Biochemist: A tyrosine sits amid the helical surface of Caudoviricetes RuvC where a 70-residue minibinder is modelled to lay its two helices.

The target is: MRLLALDQSLNTTGVAVFDNDKILNCGAFTIHSNQELGKRLTEFLYELDDLYETYHFDAIVYEDIQLQMGNVETYKKLAYVQAMILFWCEKHEKNLYCLSPSHWRKILKDKYGMSWGRKRAEQKQTAIDFIQEHYKKEVDSDTADAICIGCAANIEINKTESAF

The starting binder is: DDEDEAALDAFDRLVNRWFAERLRRIEASGSSDSPRDLRRLRRAMRRFRSIRRAARGHGSVSFAFVDDDQ

Here is the predicted structure of the unmutated complex.
């Protein structure tokens, strides 16, 4: 199974493409913030189209967002990014999974014994260190979370697909 | 702002139009896959409405695709 993992945002989106347990490619794309929201959302769809034309993935996993105090407008726009990913998957008949940050961190902790810190900087460094150890790759923080999300999703999908 | 809201409204209309057309095509097909396709489509419609409701302040401020394999 080929899986596209997204750490999606309004600006820079982390990307990882898996073929089963192997990383085929990873990186990030940026959507310019000096555009109207409609054009930014359209560009996001074009990036998904381009990724599909290159990799022909079978499913997408993305990070579920959490409302942060004082960030209601950002939360609204990020919720519509999630809605757009949902729409894209329905249009292309692709399976869609989502994982909250606490959920994918717990999956990796349970599988690999990782010790996540409480602060964002510690959590980002833990992800980078895990990827270096497990995949022998040096990545930046924009890419690291996408890889971890995809890794956690593959663990969960393998558990639940036997139950279907 | 007003341009952002117009863009979100246009996206909502596009998605709802697509769901309505897809539903009509499944119902007209008579395929043995129609019950599965309807379940998938109805699940997606519920999830879209939930995201939209939360984003627009009409429901809970937290949502997730929990147990979407059920």
């Amino acid at each position: 199974m080929r899986l596209l993992a997204l750490d999606q945002s309004l600006n820079t989106t982390g990307v990882a493409v898996f073929d089963n347990d192997k990383i085929l490619n990873c990186g990030a794309f940026t959507i310019h913030s000096n555009q109207e929201l409609g054009k930014r959302l359209t560009e996001f769809l074009y990036e998904l189209d381009d990724l599909y034309e290159t990799y022909h993935f079978d499913a997408i996993v993305y990070e579920d967002i959490q409302l942060q105090m004082g960030n209601v407008e950002t939360y609204k726009k990020l919720a519509y990014v999630q809605a757009m990913i949902l729409f894209w998957c329905e249009k292309h008949e692709k399976n869609l999974y989502c994982l909250s940050p606490s959920h994918w961190r717990k999956i990796l902790k349970d599988k690999y014994g990782m010790s996540w810190g409480r602060k964002r900087a510690e959590q980002k460094q833990t992800a980078i260190d895990f990827i270096q150890e497990h995949y022998k790759k040096e990545v930046d923080s924009d890419t690291a979370d996408a890889i971890c999300i995809g890794c956690a999703a593959n663990i969960e999908i393998n558990k639940t697909e036997s139950a279907f | 702002d007003d341009e952002d809201e117009a863009a979100l409204d246009a996206f909502d209309r596009l998605v709802n139009r697509w769901f309505a057309e897809r539903l009509r095509r499944i119902e007209a097909s008579g395929s043995s896959d129609s019950p599965r396709d309807l379940r998938r489509l109805r699940r997606a419609m519920r999830r879209f409405r939930s995201i939209r409701r939360a984003a627009r302040g009409h429901g809970s401020v937290s949502f997730a695709f929990v147990d979407d394999d059920q």

Structural biologist: That is target Tyr80. All structures and binding effects here come from computational prediction, not laboratory measurement.

Biochemist: Binder Ala44 rests on target Glu90, and binder Arg52 grazes target Tyr80. How would you characterise Ala44Met+Arg52Thr?

Structural biologist: Favourable: predicted binding improves, making this the running best. The pose shifts, the methionine adds target Leu86, and the threonine settles against Tyr80. Closer packing probably helps, though neither change can be credited alone.

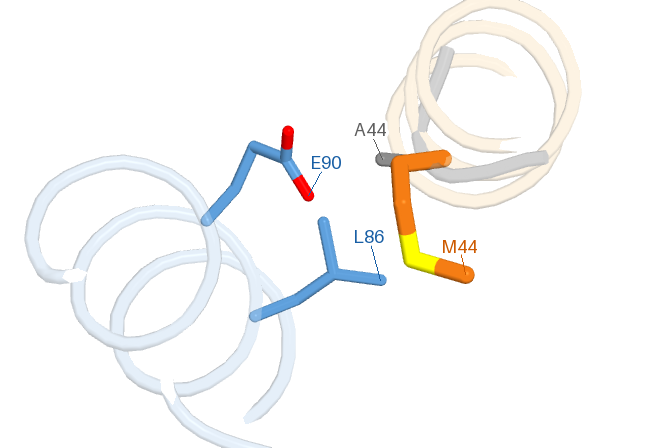
Ala44Met beside target Leu86 and Glu90, with the old side chain gray, the new orange and target residues blue. Only one of the repeated predictions is pictured each time, with dashes for its possible hydrogen bonds; some don't hold up in repeat predictions, and the text doesn't count them.

Biochemist: Binder Leu8 lies against target Leu37, Lys76 and Tyr80. Would ordering Leu8Phe give me a better binder?

Structural biologist: No, a worse one is predicted, so leucine stays. The ring adds target Lys77, but the pose moves, perhaps to accommodate its bulk.

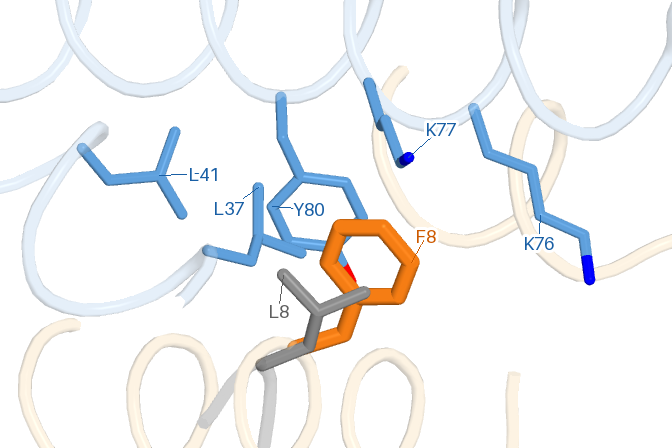
Leu8Phe among target Leu37, Lys76, Lys77 and Tyr80.

Biochemist: Binder Ala55 touches target Lys76 and Tyr80. Does Ala55Pro make it bind better?

Structural biologist: No, it is predicted to bind far worse. The proline only skims target Leu67 and Val72, and binder Arg56 loses target Tyr80. Lacking a backbone amide hydrogen, proline probably distorts the second helix.

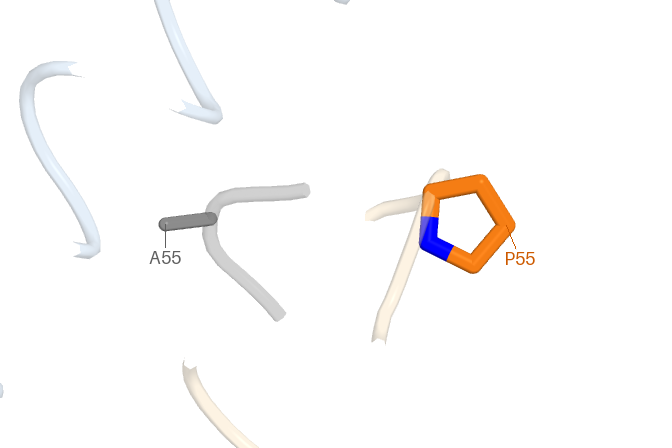
Ala55Pro, with the old binder laid onto the new pose.

Biochemist: In the first helix, binder Phe11 meets target Tyr80 and Met84. Is Phe11Ile worse than the running best?

Structural biologist: No, it is predicted to be better, and is kept. Isoleucine holds both contacts and adds target Leu41, suggesting that a compact, branched shape suits this hydrophobic patch.

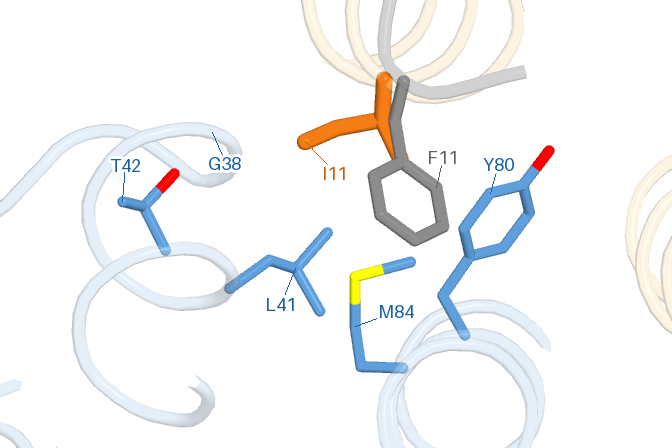
Phe11Ile near target Leu41, Tyr80 and Met84.

Biochemist: Binder Leu41 touches target Glu90, and the alanine at 55 still meets target Lys76 and Tyr80. Characterise Leu41Phe+Ala55Val.

Structural biologist: Unfavourable: predicted binding suffers greatly. The phenylalanine keeps Glu90 and the valine adds target Ala79, but the binder shifts. Crowding by either larger residue could be responsible.

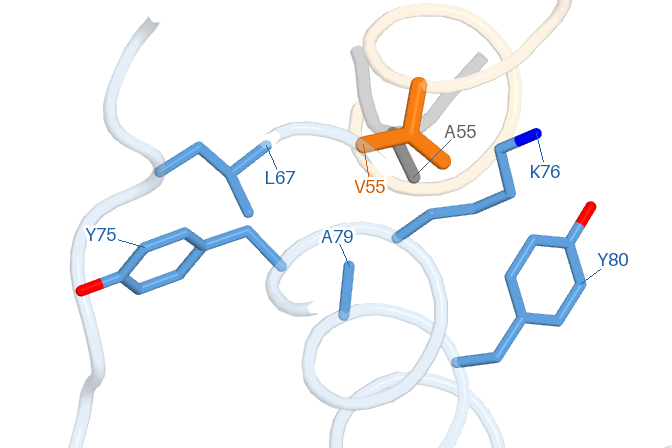
Ala55Val near target Lys76, Ala79 and Tyr80.

Biochemist: Binder Phe19 also leans on target Glu90. Would Phe19Leu give me a better binder?

Structural biologist: No, a far worse one, by prediction. Leucine hardly reaches Glu90. The ring probably covers that glutamate's carbon stem in a way the shorter side chain cannot.

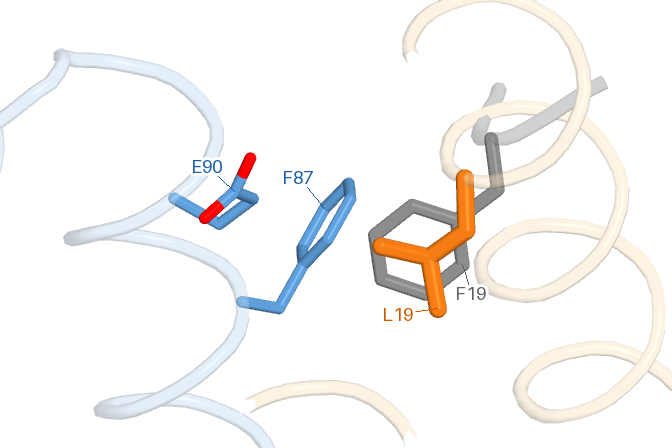
Phe19Leu beside target Phe87 and Glu90.

Biochemist: Binder Trp18 spans target Phe87, Glu90 and Lys91, and binder Met44 shares that glutamate. Changing these and the alanine beside target Tyr80, does Trp18Phe+Met44Ala+Ala55Leu improve binding?

Structural biologist: No, modelled binding falls sharply. The smaller ring loses Glu90, the other two positions keep their partners, and binder Arg56 leaves target Tyr80 as the pose moves. Reduced packing and crowding at 55 are both plausible causes.

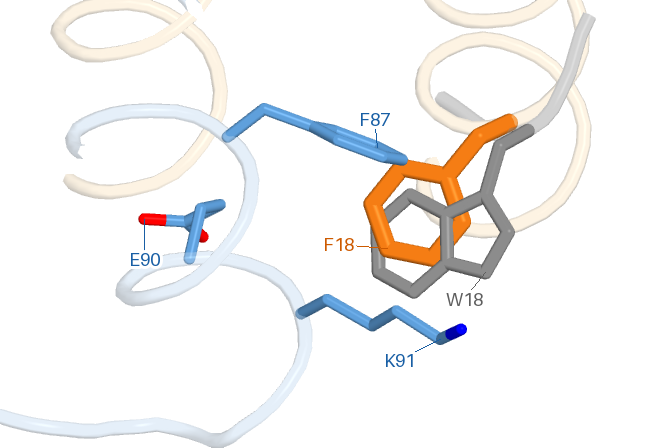
Trp18Phe against target Phe87, Glu90 and Lys91.

Biochemist: Binder Thr52 sits against target Tyr80. Is Thr52Ala worse than the running best?

Structural biologist: Yes, far worse in the prediction. Alanine scarcely reaches the tyrosine, and binder Arg56 slips off it too. Threonine seems to steady the second helix there.

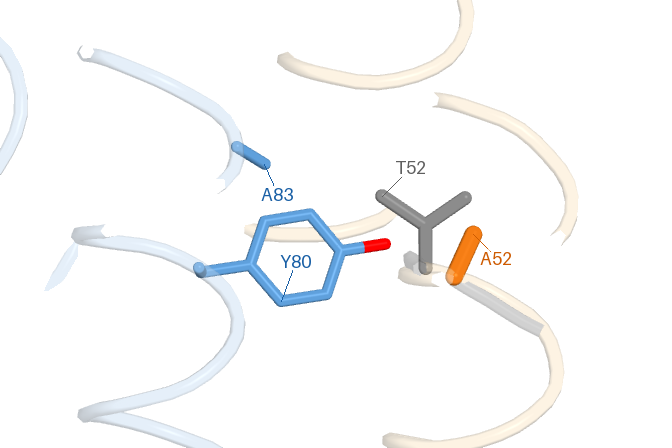
Thr52Ala near target Tyr80 and Ala83.

Biochemist: Val66, in the binder's tail, has no lasting target contact. What is the effect of Val66Arg?

Structural biologist: Favourable: computed binding improves, and the change is carried forward. Arginine hydrogen-bonds to target Tyr97 and lies against it and Thr160. Binder Phe65 gains a backbone hydrogen bond with target Cys98 and contacts with target Ala153 and Glu156. The long side chain apparently helps fasten the tail along a target strand.

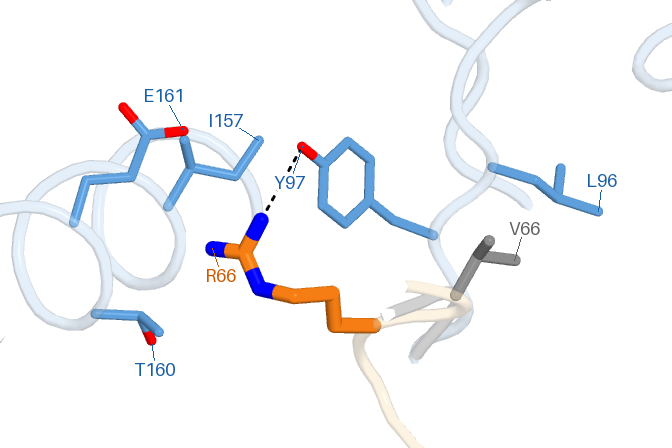
Val66Arg beside target Tyr97 and Thr160.

Biochemist: Binder Asp37 and His58 also lack steady contacts. Would ordering Asp37Lys+His58Gly give me a better binder?

Structural biologist: Yes, a better one is predicted, and both changes stay. The lysine forms a salt bridge with target Glu93. The glycine only brushes the target, but binder Ser60 and Phe63 gain contacts with target Tyr75 and Asp64, respectively. Charge pairing, a freer loop or both may help.

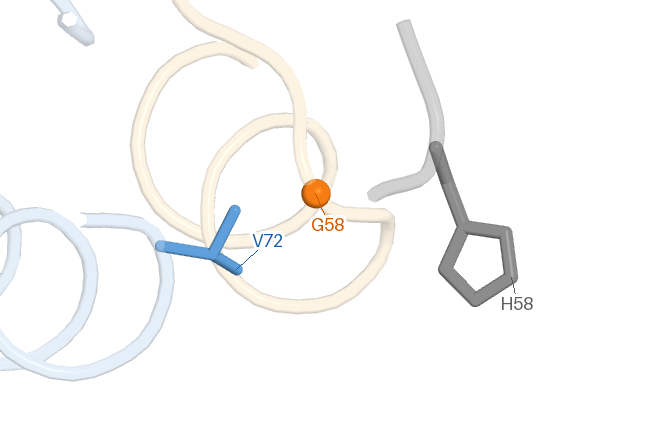
His58Gly near target Val72, with the old binder laid onto the new pose.

Biochemist: Binder Leu8 adjoins target Lys76, binder Arg56 hydrogen-bonds to target Tyr80, and binder Val61 grazes target Asp64, Gln66 and Tyr75. Does Leu8Arg+Arg56Leu+Val61Ser bind better?

Structural biologist: No, it is expected to bind much worse. The new arginine puts positive charge beside Lys76, while positions 56 and 61 hold nothing steadily. Repulsion and the lost tyrosine contact may both count.

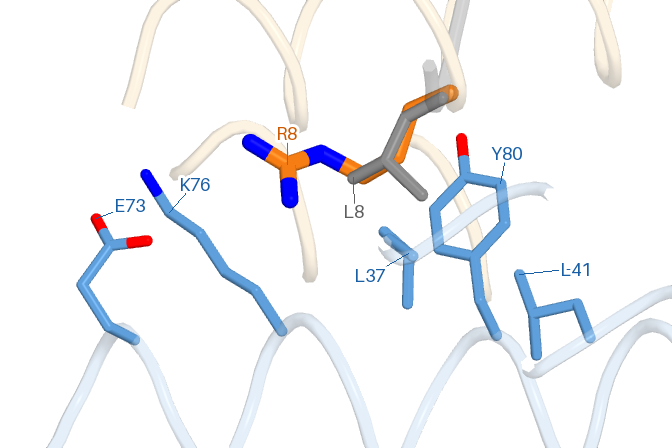
Leu8Arg among target Leu37, Lys76 and Tyr80.

Biochemist: Binder Ile11 fills its hydrophobic patch, binder Phe65 nestles among target Tyr97, Leu99, Ala153, Glu156 and Ile157, and binder Asp67 skims target Leu96. Is Ile11Tyr+Phe65Leu+Asp67Leu worse than the running best?

Structural biologist: Yes, it is predicted to be far worse. The tyrosine hydrogen-bonds to target Gly38 and Thr42. Binder Leu65 loses the ring's packing and the backbone bond to target Cys98, and binder Leu67 only partly takes over. A loosened tail or excess bulk at 11 could explain it.

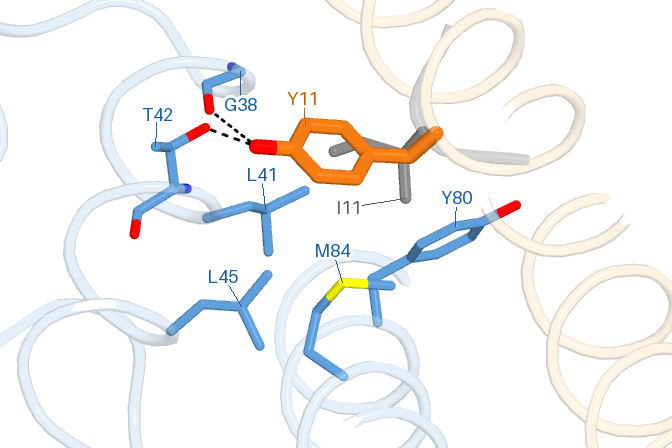
Ile11Tyr near target Gly38, Leu41, Thr42 and Met84.

Biochemist: Binder Arg40 pairs with target Glu90 and bonds to the backbone of target Cys89 and Lys94. Binder Leu41 touches that glutamate, and binder Leu8 retains its original partners. Characterise Leu8Phe+Arg40Lys+Leu41Ala.

Structural biologist: Favourable: predicted binding improves, giving a new running best. The phenylalanine adds target Lys77, the lysine keeps only the salt bridge, and the alanine withdraws from Glu90, which binder Arg22 now engages. Leu8Phe alone scores worse in the earlier design, so its companions or the altered background may make the difference.

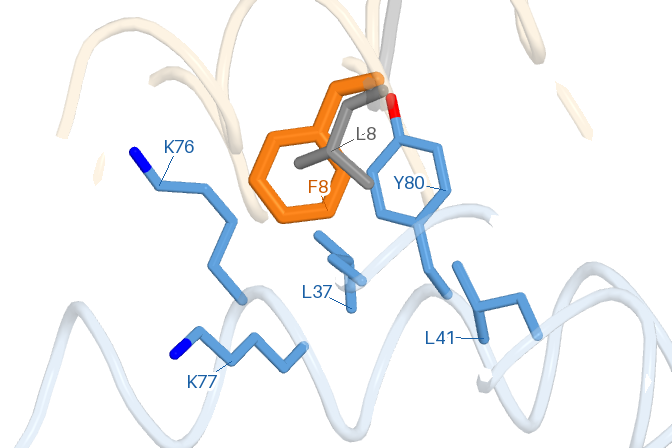
Leu8Phe among target Leu37, Lys76, Lys77 and Tyr80.

Biochemist: Binder Glu5 pairs with target Lys76 near the like-charged target Glu73, and binder Phe19 still covers target Glu90. The glycine at 59 brushes target Leu67 and Tyr75. Would Glu5Met+Phe19Tyr+Gly59Glu be a better binder?

Structural biologist: No, a much worse one is predicted. The methionine loses the salt bridge, the tyrosine keeps Glu90, and the new glutamate's backbone bonds to Tyr75. Lost charge pairing or a stiffer loop may be the cost.

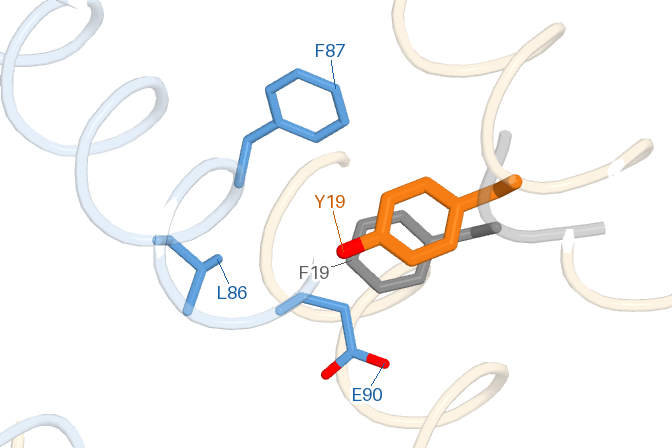
Phe19Tyr near target Leu86, Phe87 and Glu90.

Biochemist: Binder Glu5 and Lys40 pair with target Lys76 and Glu90, respectively, and binder Ala7 touches target Leu37. Does Glu5Asp+Ala7Val+Lys40Arg bind better?

Structural biologist: No, predicted binding stays about the same, so the running best stands. Those contacts persist and the arginine regains its backbone bonds, but binder Ile11 loses target Leu41 and Met84. The effects may cancel.

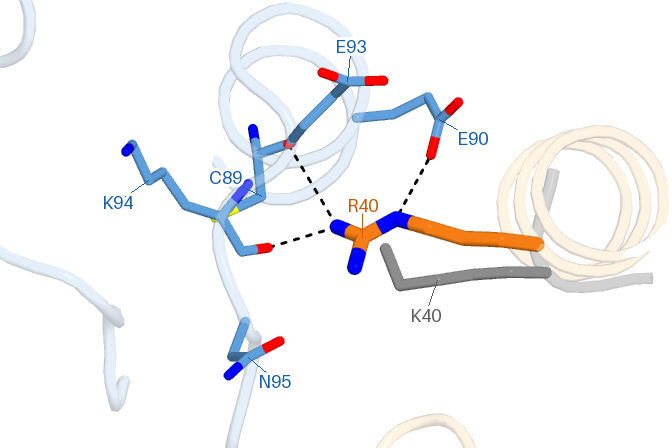
Lys40Arg beside target Cys89, Glu90, Glu93 and Lys94.

Biochemist: From those same contacts with target Leu37 and Glu90, is Ala7Val+Lys40Arg worse than the running best?

Structural biologist: No, it is equivalent in the prediction, and is not adopted. The valine adds target Gly38 and the arginine bonds to the backbone of target Lys94. Binder Ile11 again loses packing, possibly because the valine sits one helical turn away.

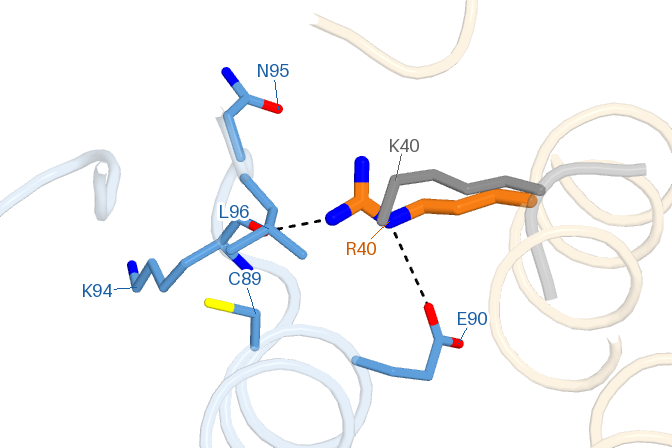
Lys40Arg beside target Glu90, Lys94 and Leu96.

Biochemist: Binder Lys40 has its salt bridge to target Glu90, and binder Asp67 only grazes target Leu96. Characterise Lys40Arg+Asp67Ser.

Structural biologist: Neutral: computed binding is essentially unaltered. The arginine bonds to the backbone of target Cys89 and Lys94, and the serine pairs backbones with Leu96. The contacts don't explain the lack of gain, and neither change is kept.

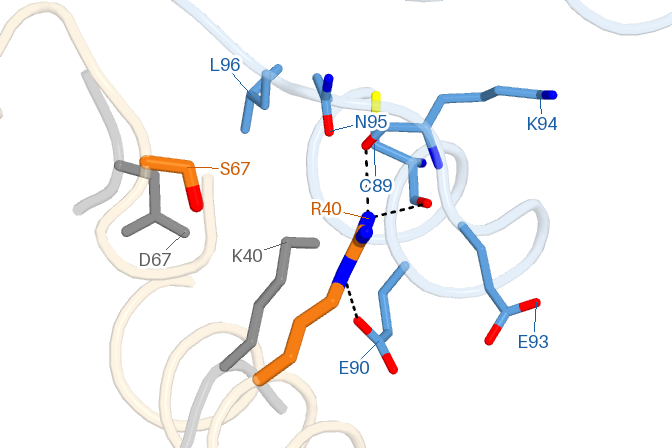
Lys40Arg+Asp67Ser near target Cys89, Glu90, Lys94 and Leu96.

Biochemist: Which design comes out best overall?

Structural biologist: The one carrying Leu8Phe+Phe11Ile+Asp37Lys+Arg40Lys+Leu41Ala+Ala44Met+Arg52Thr+His58Gly+Val66Arg. It is predicted to bind far better than the start, with a confidently modelled interface.

Its sequence is: DDEDEAAFDAIDRLVNRWFAERLRRIEASGSSDSPRKLRKARRMMRRFRSITRAARGGGSVSFAFRDDDQ

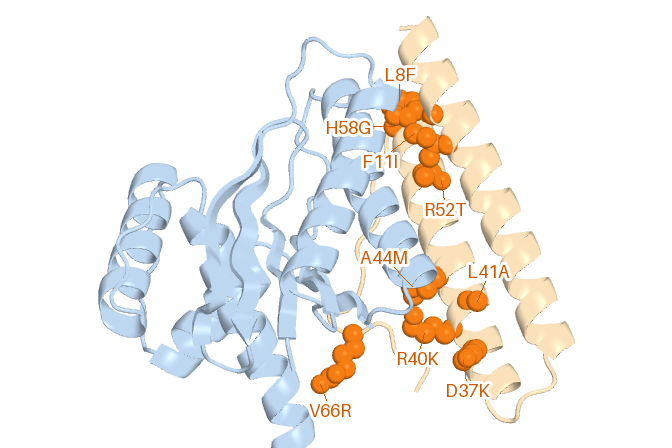
The final complex, with the target pale blue, the binder pale orange and side chains that differ from the start as orange spheres.

Biochemist: So what does this target want from a binder?

Structural biologist: The predictions favor snug packing around target Tyr80, with a hydrophobic residue at binder position 8, isoleucine at 11, threonine at 52 and a small alanine at 55, supported by binder Asp12 and Arg56. Around target Phe87 and Glu90, they favor keeping the binder's aromatic Trp18 and Phe19, with Met44 alongside.

The favored designs also match charges: binder acids at 4 and 5 face target Lys77 and Lys76, while basic residues at 22 and 40 face target Glu90. Either lysine or arginine appears to serve at 40. In the tail, binder Phe65 and Arg66 extend the interface to the strand around target Tyr97.

The predictions disfavor proline at 55 and shrinking 19 or 52. Less certainly, since these changes come with others, they argue against bulk at 55, positive charge at 8, tyrosine at 11, losing the acid at 5, and smaller residues at 18 or 65. Extra contacts alone do not ensure better predicted binding.